The target is a gamma-glutamylcyclotransferase AIG2-like domain-containing protein from Rhodobacterales; the sequence here may be a single domain of it. The site spans loops rich in aspartate and glutamate, several aromatic side chains and neighbouring helices.

Target sequence: MTLLFVYGTLTTTADHPMGALLRRHASSLGQGTIRARLYLIDDPDDPGQNAYPGALPSPDPDDRVHGELHRVHDPDAVFGSLDDFEGCSPDWPEPHEYLRRTIEVILHDGTRHDAECYLYTWDVSTAQPLPEGRFSDVAPDVR

The binder is an antibody Fv, starting from: VH: QVQLVQSGAEVKKPGASVKVSCKAFGYTDPGRAWHWVRQAPGQGLEWVGWINLASGETNYAQKFQGRVTMTRDTSISTAYMELSRLRSDDTAVYYCARATHIKTRRPIWGQGTMVTVSS VL: DIQMTQSPSSVSASVGDRVTIACRASESLFGYINWYQQRPGKAPQLLIYATSRLESGVPSRFSGSGSGTDFTLTINSLQPEDFATYYCQQFKGARLTFGGGTKLEIK

Predicted starting complex, target first:
Amino acid sequence: MTLLFVYGTLTTTADHPMGALLRRHASSLGQGTIRARLYLIDDPDDPGQNAYPGALPSPDPDDRVHGELHRVHDPDAVFGSLDDFEGCSPDWPEPHEYLRRTIEVILHDGTRHDAECYLYTWDVSTAQPLPEGRFSDVAPDVR
Amino acid sequence: QVQLVQSGAEVKKPGASVKVSCKAFGYTDPGRAWHWVRQAPGQGLEWVGWINLASGETNYAQKFQGRVTMTRDTSISTAYMELSRLRSDDTAVYYCARATHIKTRRPIWGQGTMVTVSS
Amino acid sequence: DIQMTQSPSSVSASVGDRVTIACRASESLFGYINWYQQRPGKAPQLLIYATSRLESGVPSRFSGSGSGTDFTLTINSLQPEDFATYYCQQFKGARLTFGGGTKLEIK
């Protein structure tokens, strides 16, 4: 059983077809957080049109990103599709904007879980931080 | 907004080579794939390959292996596609296209370059 | 490689009609597709991305749906400007795969 934490496009609120794919192959373990900082990533080639979330791990325990934890039932098939969607499969050129990494998730019930998460890897020095750690306060990822 | 402007039409003889350029205005993203897609008269769209402008890494459709070379000049935000040993069935409009973001996968297209191969 | 099959290859319809264009992928590894409109002599223009999401400025008479290997583009209340060829397109990684196209002729 492999766990996946999602905080942006794949969340239920975002209502993206790939999120629906995930949910057809997974069971929810509920809401939780990771120790990370969240940024609003603009497309530098189309600034201001649409934005998408990027989370980077943080050493600061006060930095939290909110999301959903899922138990994935057929991880080879699901991650094959999601790695390709997130642009970190071998069929994508490097450097990959997102990478899938293990991170500790704290659920609202206080339990701790190691889970896979797609974390942002590019420079965020000019990106707008989202200090509340919540993507649901921005428009859905549509363009 | 990113705009892709391609080089002008070319007329070539069989056996020659052609090099088509695609210049971006407003480009700031080093890691995106830049695609070449062609369309022969009355035919559908055919993917030729991609180049990553930042790294120079390329990936070509099997049909074009050995005949296509994609290069770039990052100082002027320009991608190039060279097709060698031209045949009459290489007559097509050649488009460059670039995705804006992997999650939207919304390509921006150049205007196309007509390449005519005739004896 | 993924193969994309469009049907019909051409269709004739009248202004005001509903038209449905189908696209079938040989594999269901990726869950969504794009749709393009191409007018004669012009570059393809994106209509729909992520299966069902309208590109900015696209009229609401266009819609997309589908999952797995079977996808559709629907045009409600066909207009004269909708005369064009329509392509579906899927990704495998960064690689692009296009359907063969459907030519829509307005009577």
């Amino acid at each position: 059983m492999t766990l996946l934490f999602v905080y942006g496009t794949l969340t239920t609120t975002a209502d993206h077809p790939m999120g629906a794919l995930l949910r057809r192959h997974a069971s929810s373990l509920g809401q939780g957080t990771i120790r990370a900082r969240l940024y609003l990533i603009d497309d530098p080639d189309d600034p201001g049109q649409n934005a998408y979330p990027g989370a980077l791990p943080s050493p600061d325990p006060d930095d939290r990103v909110h999301g959903e934890l899922h138990r994935v039932h057929d991880p080879d098939a699901v991650f094959g599709s999601l790695d390709d969607f997130e642009g970190c499969s071998p069929d994508w050129p490097e450097p990959h904007e997102y990478l899938r990494r293990t991170i500790e998730v704290i659920l609202h019930d206080g339990t701790r879980h190691d889970a896979e998460c797609y974390l942002y890897t590019w420079d965020v020095s000019t990106a707008q931080p989202l200090p509340e750690g919540r993507f649901s306060d921005v428009a859905p990822d549509v363009r | 907004q990113v705009q892709l402007v391609q080089s002008g039409a070319e007329v070539k003889k069989p056996g020659a080579s052609v090099k088509v350029s695609c210049k971006a205005f407003g480009y700031t993203d080093p890691g995106r794939a830049w695609h070449w897609v062609r369309q022969a008269p009355g035919q559908g769209l055919e993917w030729v390959g991609w180049i990553n402008l930042a790294s120079g890494e390329t990936n070509y459709a099997q049909k074009f292996q050995g005949r296509v070379t994609m290069t770039r000049d990052t100082s002027i935000s320009t991608a190039y596609m060279e097709l060698s040993r031209l045949r009459s069935d290489d007559t097509a409009v050649y488009y460059c296209a670039r995705a804006t973001h992997i999650k939207t996968r919304r390509p921006i297209w150049g205007q196309g370059t007509m390449v005519t191969v005739s004896s | 490689d993924i193969q994309m099959t469009q049907s019909p290859s051409s269709v004739s319809a009248s202004v005001g009609d509903r038209v449905t264009i189908a696209c079938r992928a040989s594999e269901s590894l990726f869950g969504y597709i794009n749709w393009y409109q191409q007018r004669p002599g012009k570059a393809p223009q994106l209509l729909i991305y992520a299966t069902s999401r309208l590109e900015s400025g696209v009229p609401s008479r266009f819609s997309g749906s589908g999952s797995g290997t079977d996808f559709t583009l629907t045009i409600n209340s066909l207009q004269p400007e909708d005369f064009a060829t329509y392509y579906c397109q899927q990704f495998k990684g960064a690689r692009l795969t296009f359907g063969g196209g459907t030519k829509l002729e307005i009577k």

All structures and binding outcomes here are computed predictions, with no measured affinities behind them. Numbering is sequential along each chain. Binder residues carry VH or VL, and unprefixed residues belong to the target. Each step is made from, and compared with, the working design, meaning the best variant so far.

Step 1 pairs VH Thr100Ser with VL Arg53Asn, and predicted binding is essentially unchanged. VL Arg53 hydrogen-bonds to the backbone of Ala14 and Asp15 and rests against His16, whereas asparagine holds no lasting contact. Either side chain at VH 100 only grazes the acidic loop around Asp43. The arginine's contacts appear dispensable here, and the starting sequence remains the working design.

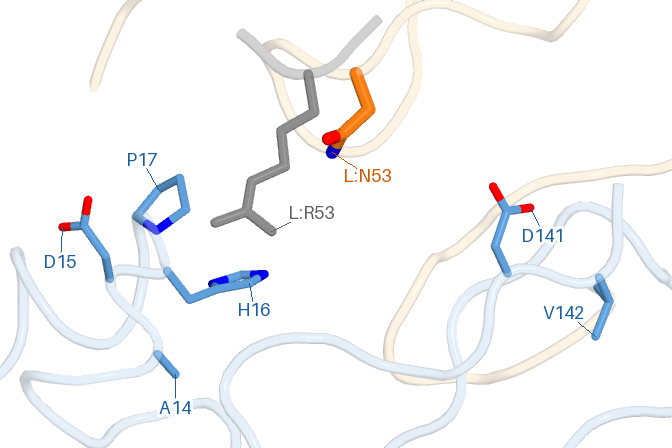
VL Arg53Asn, with the old side chain in gray, the new one in orange, and target residues including Ala14, Asp15 and His16 in blue. Here and below, any dashes link polar atoms that lie close in one sampled model; only those that persist from model to model count as bonds in the text.

Step 2 makes VH Thr104Leu and VL Tyr32Leu. Predicted binding is improved. VL 32 trades the tyrosine's contacts with His16 and Phe85 for one with Met18, a natural nonpolar partner for leucine. VH 104 goes from brushing Arg143 to brushing Asn50, and VH Thr28 loses its backbone hydrogen bond to Asp45. Neither substitution can be credited alone, and both carry forward.

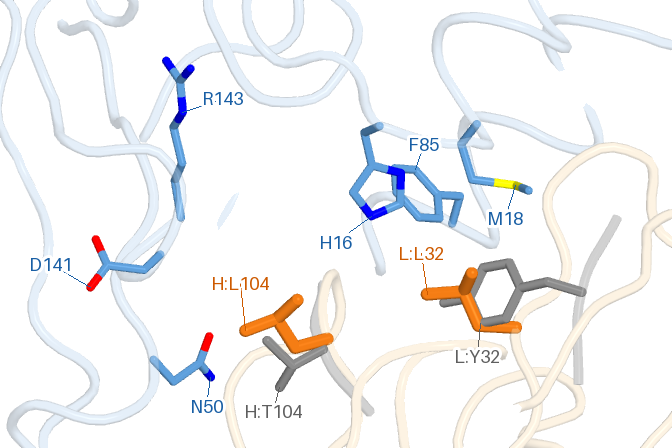
VL Tyr32Leu and VH Thr104Leu with His16, Met18, Asn50, Phe85 and Arg143.

With VL Gly93Glu in step 3, predicted binding is greatly reduced. The glycine backbone hydrogen-bonds to Asp84; glutamate loses that bond and puts a negative charge near Asp91. These costs probably outweigh a new salt bridge between VL Lys92 and Asp84. Glycine stays.

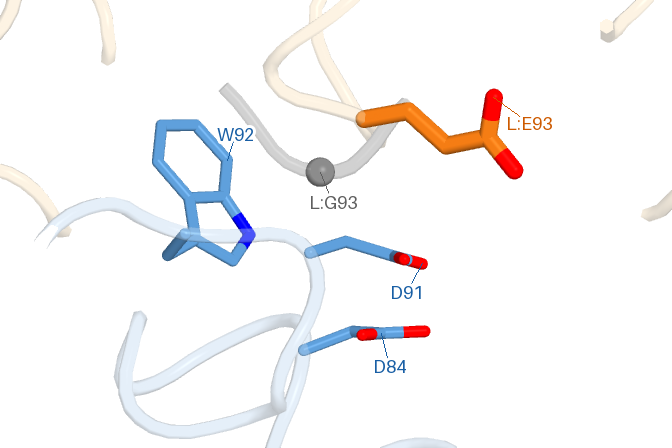
VL Gly93Glu beside Asp84, Asp91 and Trp92.

Step 4 combines VH Arg106Lys with VL Phe91Tyr, and predicted binding is sharply reduced. Lysine preserves the salt bridge to Asp46, and tyrosine meets Trp92 more fully than phenylalanine does. VL Gly93 loses its backbone bond to Asp84, but other contacts are gained, so the size of the drop is not well explained. Neither substitution is kept.

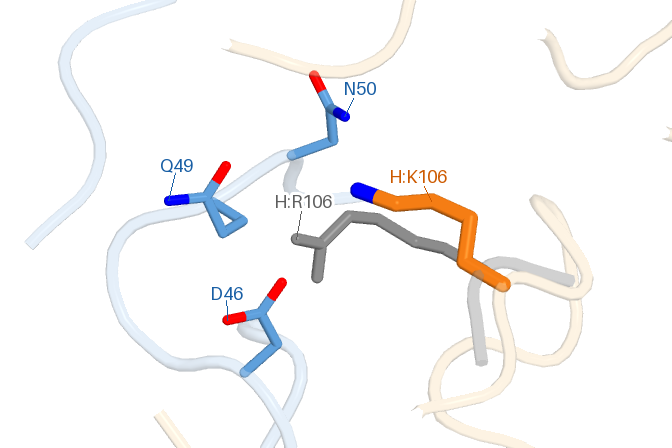
VH Arg106Lys with Asp46, Gln49 and Asn50.

VH Ala33Pro and VH Lys103His, in step 5, give improved predicted binding. Alanine only skims Pro93, while proline sits against both Trp92 and Pro93. Histidine gives up the lysine's salt bridge to Glu86 but hydrogen-bonds to Thr9 and Glu86, stays against Phe85 and Tyr98, and bonds to His16 through its backbone. A polar ring plausibly suits this partly aromatic spot, though the proline may also contribute. Both join the working design.

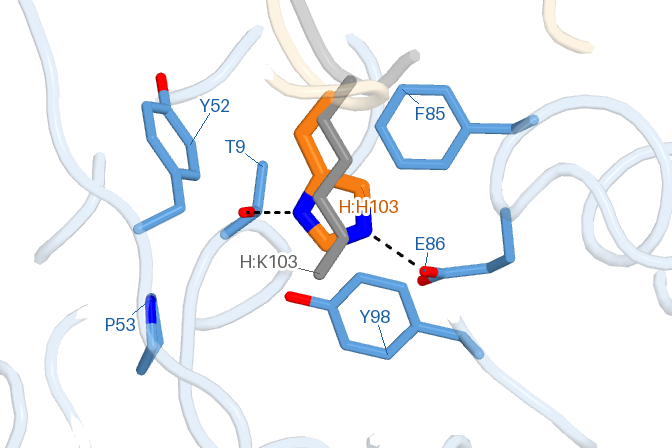
VH Lys103His among Thr9, Tyr52, Phe85, Glu86 and Tyr98.

Step 6 is the framework substitution VL Tyr49Ala, and predicted binding is improved. The tyrosine's hydrogen bond to Asn50 disappears, and alanine makes no stable contact. However, VH Arg106 now bonds to Asn50, and VL Leu29 reaches Ala77. Removing the ring may let neighbouring loops settle more favorably. Alanine is retained.

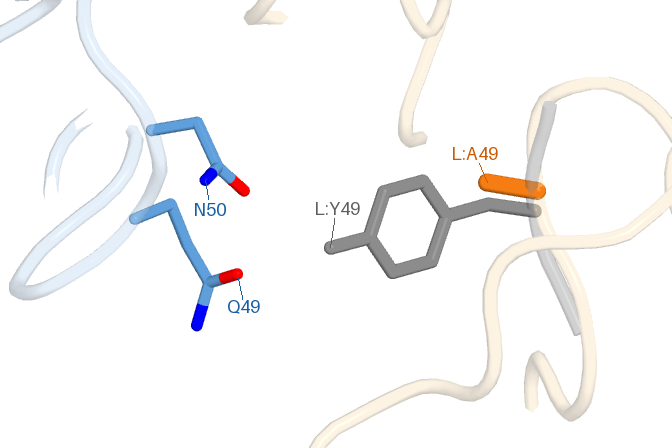
VL Tyr49Ala next to Gln49 and Asn50.

In step 7, VH His103Ser and VH Arg105His leave predicted binding reduced. Each new side chain touches only Phe85. VH 103 loses its hydrogen bonds to Thr9, Glu86 and His16, while VH 105 loses Trp92 and its bonds to the backbone of Asp84 and Phe85. Both replacements seem too short for these roles, and both are dropped.

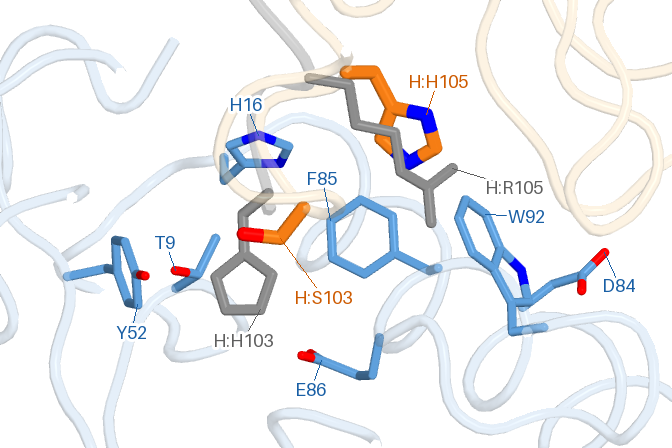
VH His103Ser and VH Arg105His with Thr9, Asp84, Phe85, Glu86 and Trp92.

Step 8 makes VH Asn52Ser, and predicted binding is greatly improved. Both residues lie against Pro93, so the direct contact does not explain the gain. Elsewhere, VH Ser55 hydrogen-bonds to the Glu94 backbone, VH Arg105 forms a salt bridge with Asp84, and VL Ala50 meets Pro17, while some CDR-H1 contacts lapse. The smaller residue may allow better overall seating. It enters the working design.

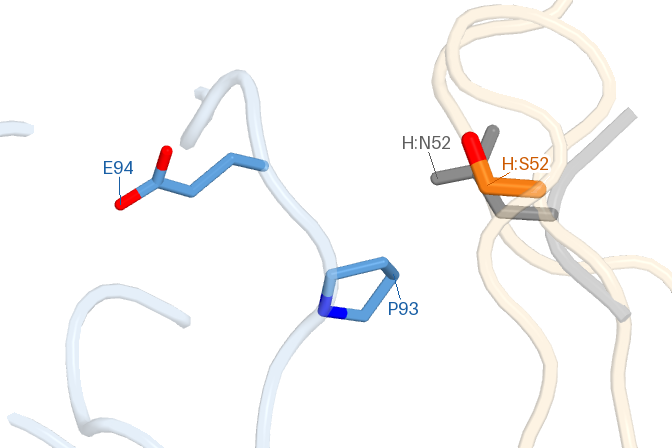
VH Asn52Ser beside Pro93 and Glu94.

Step 9 brings VH Arg32Leu together with VH Ile102Gln. Predicted binding is strongly reduced. The arginine forms salt bridges with Asp43 and Glu97, hydrogen-bonds to Tyr52 and leans on Trp122; leucine keeps only Trp122. Glutamine loses the isoleucine's nonpolar contacts with Tyr52 and Trp92, and the Fv shifts on the target. Either loss could be responsible, and the pair is discarded.

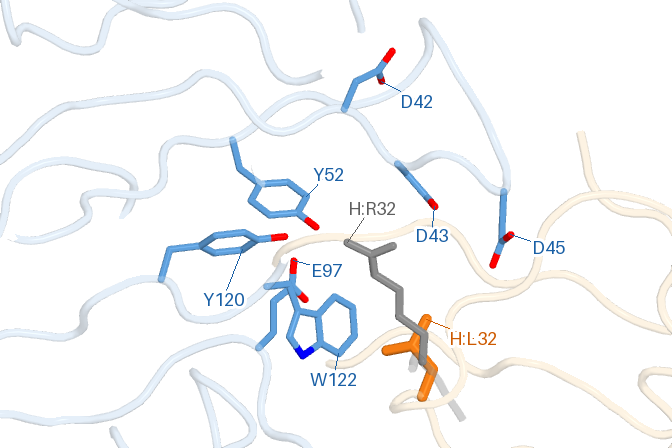
VH Arg32Leu with Asp43, Tyr52, Glu97 and Trp122.

For VL Leu32Val, step 10, predicted binding is greatly reduced. Leucine spans Met18 and Leu21, but the shorter valine reaches only Met18. The contact of VL Ala50 with Pro17 and the bond from VH Ser55 to Glu94 also go. Leucine's length and shape appear to fit this helix, and it stays.

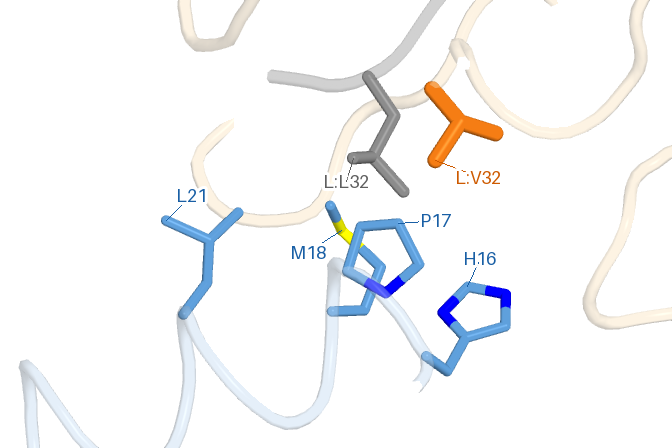
VL Leu32Val near His16, Pro17, Met18 and Leu21.

Step 11 couples VH Arg32Leu with VL Ala94Ile, and predicted binding is sharply reduced. The arginine's salt bridges and hydrogen bond vanish, and the Fv again moves. Isoleucine keeps the alanine's contact with Trp92 and adds Asp91. The resemblance to step 9 points to loss of the arginine, although neither step isolates it. The working design stands.

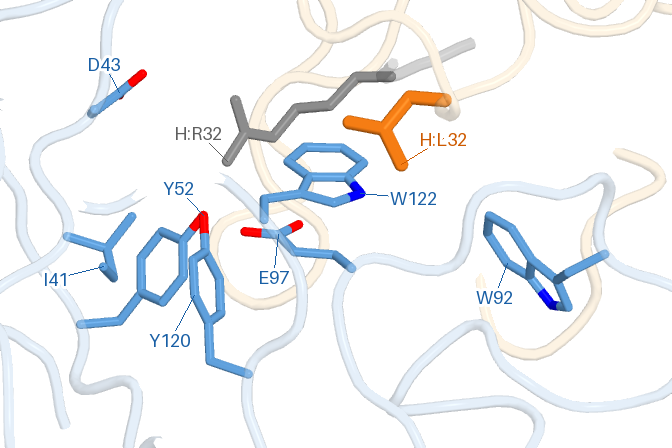
VH Arg32Leu among Asp43, Tyr52, Trp92, Glu97 and Trp122.

With VH His103Tyr and VH Ile108Lys in step 12, predicted binding is strongly reduced. Tyrosine retains the histidine's packing and its bond to Glu86, but not the bonds to Thr9 and His16. Lysine exchanges the isoleucine's contacts with Asp45 and Pro47 for a salt bridge to Asp46, while VH Arg98 loses its bridge to Asp43. Extra positive charge apparently cannot offset these disruptions. Neither substitution is adopted.

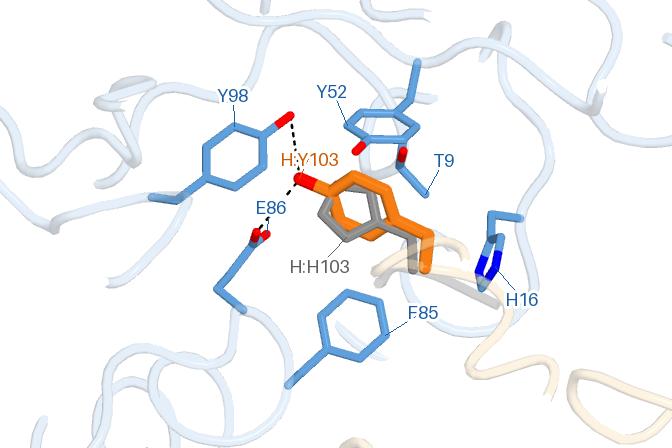
VH His103Tyr with Thr9, His16, Phe85, Glu86 and Tyr98.

Step 13, VH Arg105Trp plus VL Gly93Phe, gives greatly reduced predicted binding. The arginine engages Asp84, Phe85 and Trp92, whereas tryptophan finds no consistent partner. Phenylalanine keeps the glycine's backbone bond to Asp84 and also touches Trp92. Losing the arginine is therefore the likelier cause, though bulk at VL 93 may cost something too. Both are set aside.

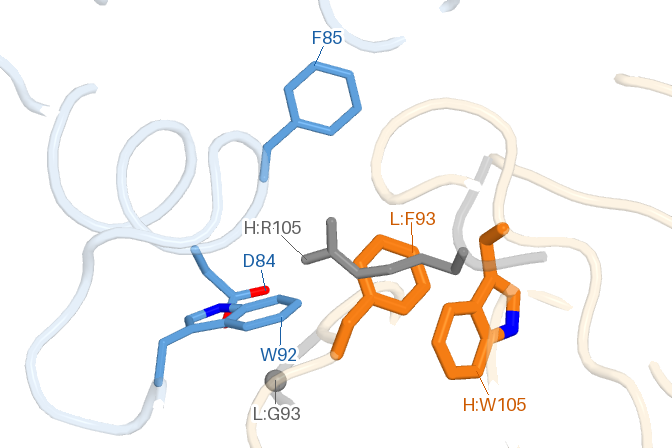
VH Arg105Trp and VL Gly93Phe beside Asp84, Phe85 and Trp92.

Step 14 makes VH His101Tyr. Predicted binding is sharply reduced. Histidine lies against Asn50 and Tyr52; tyrosine keeps Tyr52 and adds a hydrogen bond to Thr9 and a backbone bond to Asp43. Meanwhile, VH Arg98 and VH Thr100 lose their hold on Asp43, and VH Ser55 its bond to Glu94. The larger ring may gain its bonds at its neighbours' expense. Histidine remains.

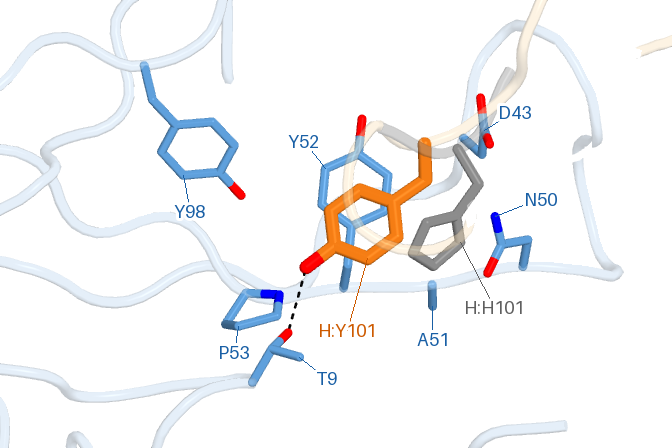
VH His101Tyr with Thr9, Asp43, Asn50 and Tyr52.

After VH Arg106Asn in step 15, predicted binding is greatly reduced. Arginine lies along Asp46 and Pro47, forming a salt bridge with the former and a hydrogen bond with Asn50. Asparagine maintains none of this, presumably lacking both reach and charge. In step 4, lysine keeps the salt bridge yet the variant fares poorly, hinting that charge alone may not suffice, although a second substitution clouds that comparison. Arginine is kept.

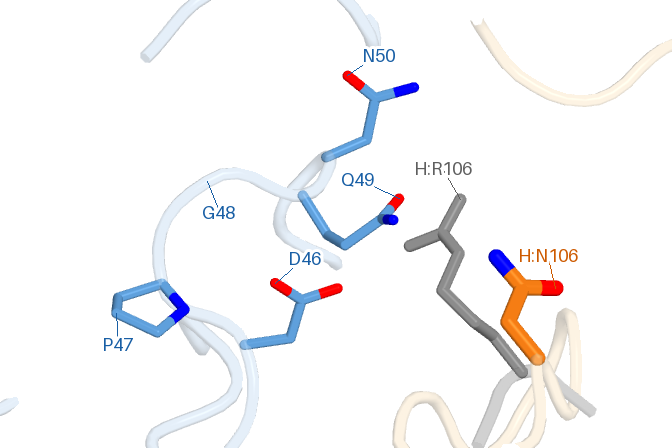
VH Arg106Asn near Asp46, Pro47 and Asn50.

Step 16 is VL Phe91Ser, and predicted binding is strongly reduced. In the working design, the phenylalanine ring rests on Phe85. Serine has no lasting contact, the Fv changes position, and the links from VH Ser55 to Glu94 and VH Arg98 to Asp43 break. The ring probably helps orient the binder, and serine is not carried forward.

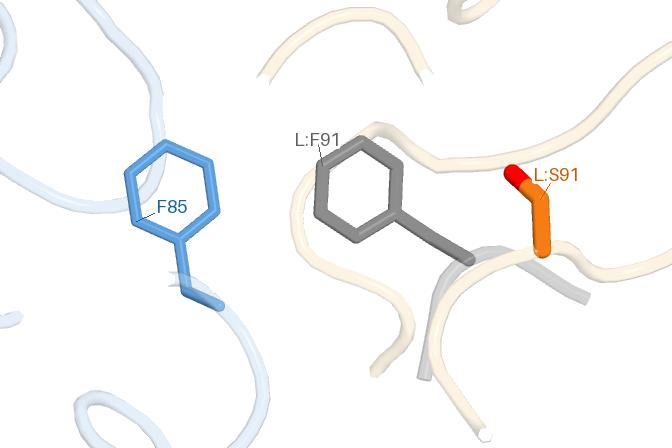
VL Phe91Ser next to Phe85.

The best design overall is that of step 8, with predicted binding greatly improved over the start and a confidently modelled interface. It carries VH Ala33Pro, VH Asn52Ser, VH Lys103His, VH Thr104Leu, VL Tyr32Leu and VL Tyr49Ala.

Final sequence: VH: QVQLVQSGAEVKKPGASVKVSCKAFGYTDPGRPWHWVRQAPGQGLEWVGWISLASGETNYAQKFQGRVTMTRDTSISTAYMELSRLRSDDTAVYYCARATHIHLRRPIWGQGTMVTVSS VL: DIQMTQSPSSVSASVGDRVTIACRASESLFGLINWYQQRPGKAPQLLIAATSRLESGVPSRFSGSGSGTDFTLTINSLQPEDFATYYCQQFKGARLTFGGGTKLEIK

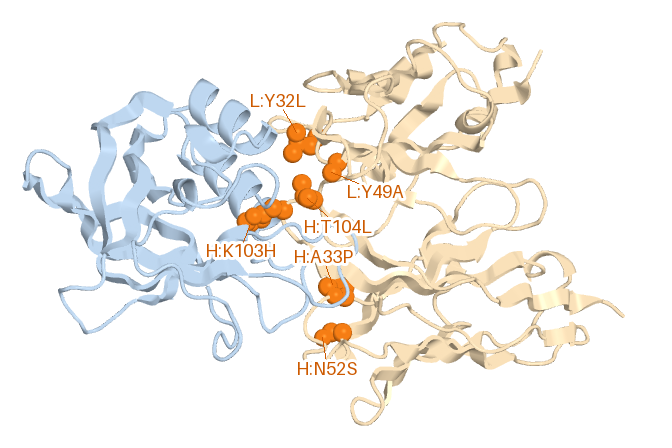
The whole final complex, with the target in pale blue, the binder in pale orange, and side chains that differ from the start as orange spheres.

Against this target, the predictions favor an interface centred on CDR-H3, with arginines facing the acidic residues: VH 32 at Asp43 and Glu97, VH 98 at Asp43 and Asp45, VH 105 at Asp84, and VH 106 at Asp46. Around Tyr52, they favor histidine at VH 101, nonpolar isoleucine at VH 102, and a histidine at VH 103 that bonds to both Thr9 and Glu86. Leucine at VL 32 covers Met18 and Leu21, and phenylalanine at VL 91 meets Phe85. Small residues are preferred at VH 52, VL 49 and VL 93.

The predictions disfavor negative charge near Asp91, shortening VL Leu32 or VL Phe91, enlarging the CDR-H3 histidines, and variants that replace the arginines at VH 32, VH 105 or VH 106. A new local contact is a poor guide by itself, because the favored designs also preserve the interactions around it.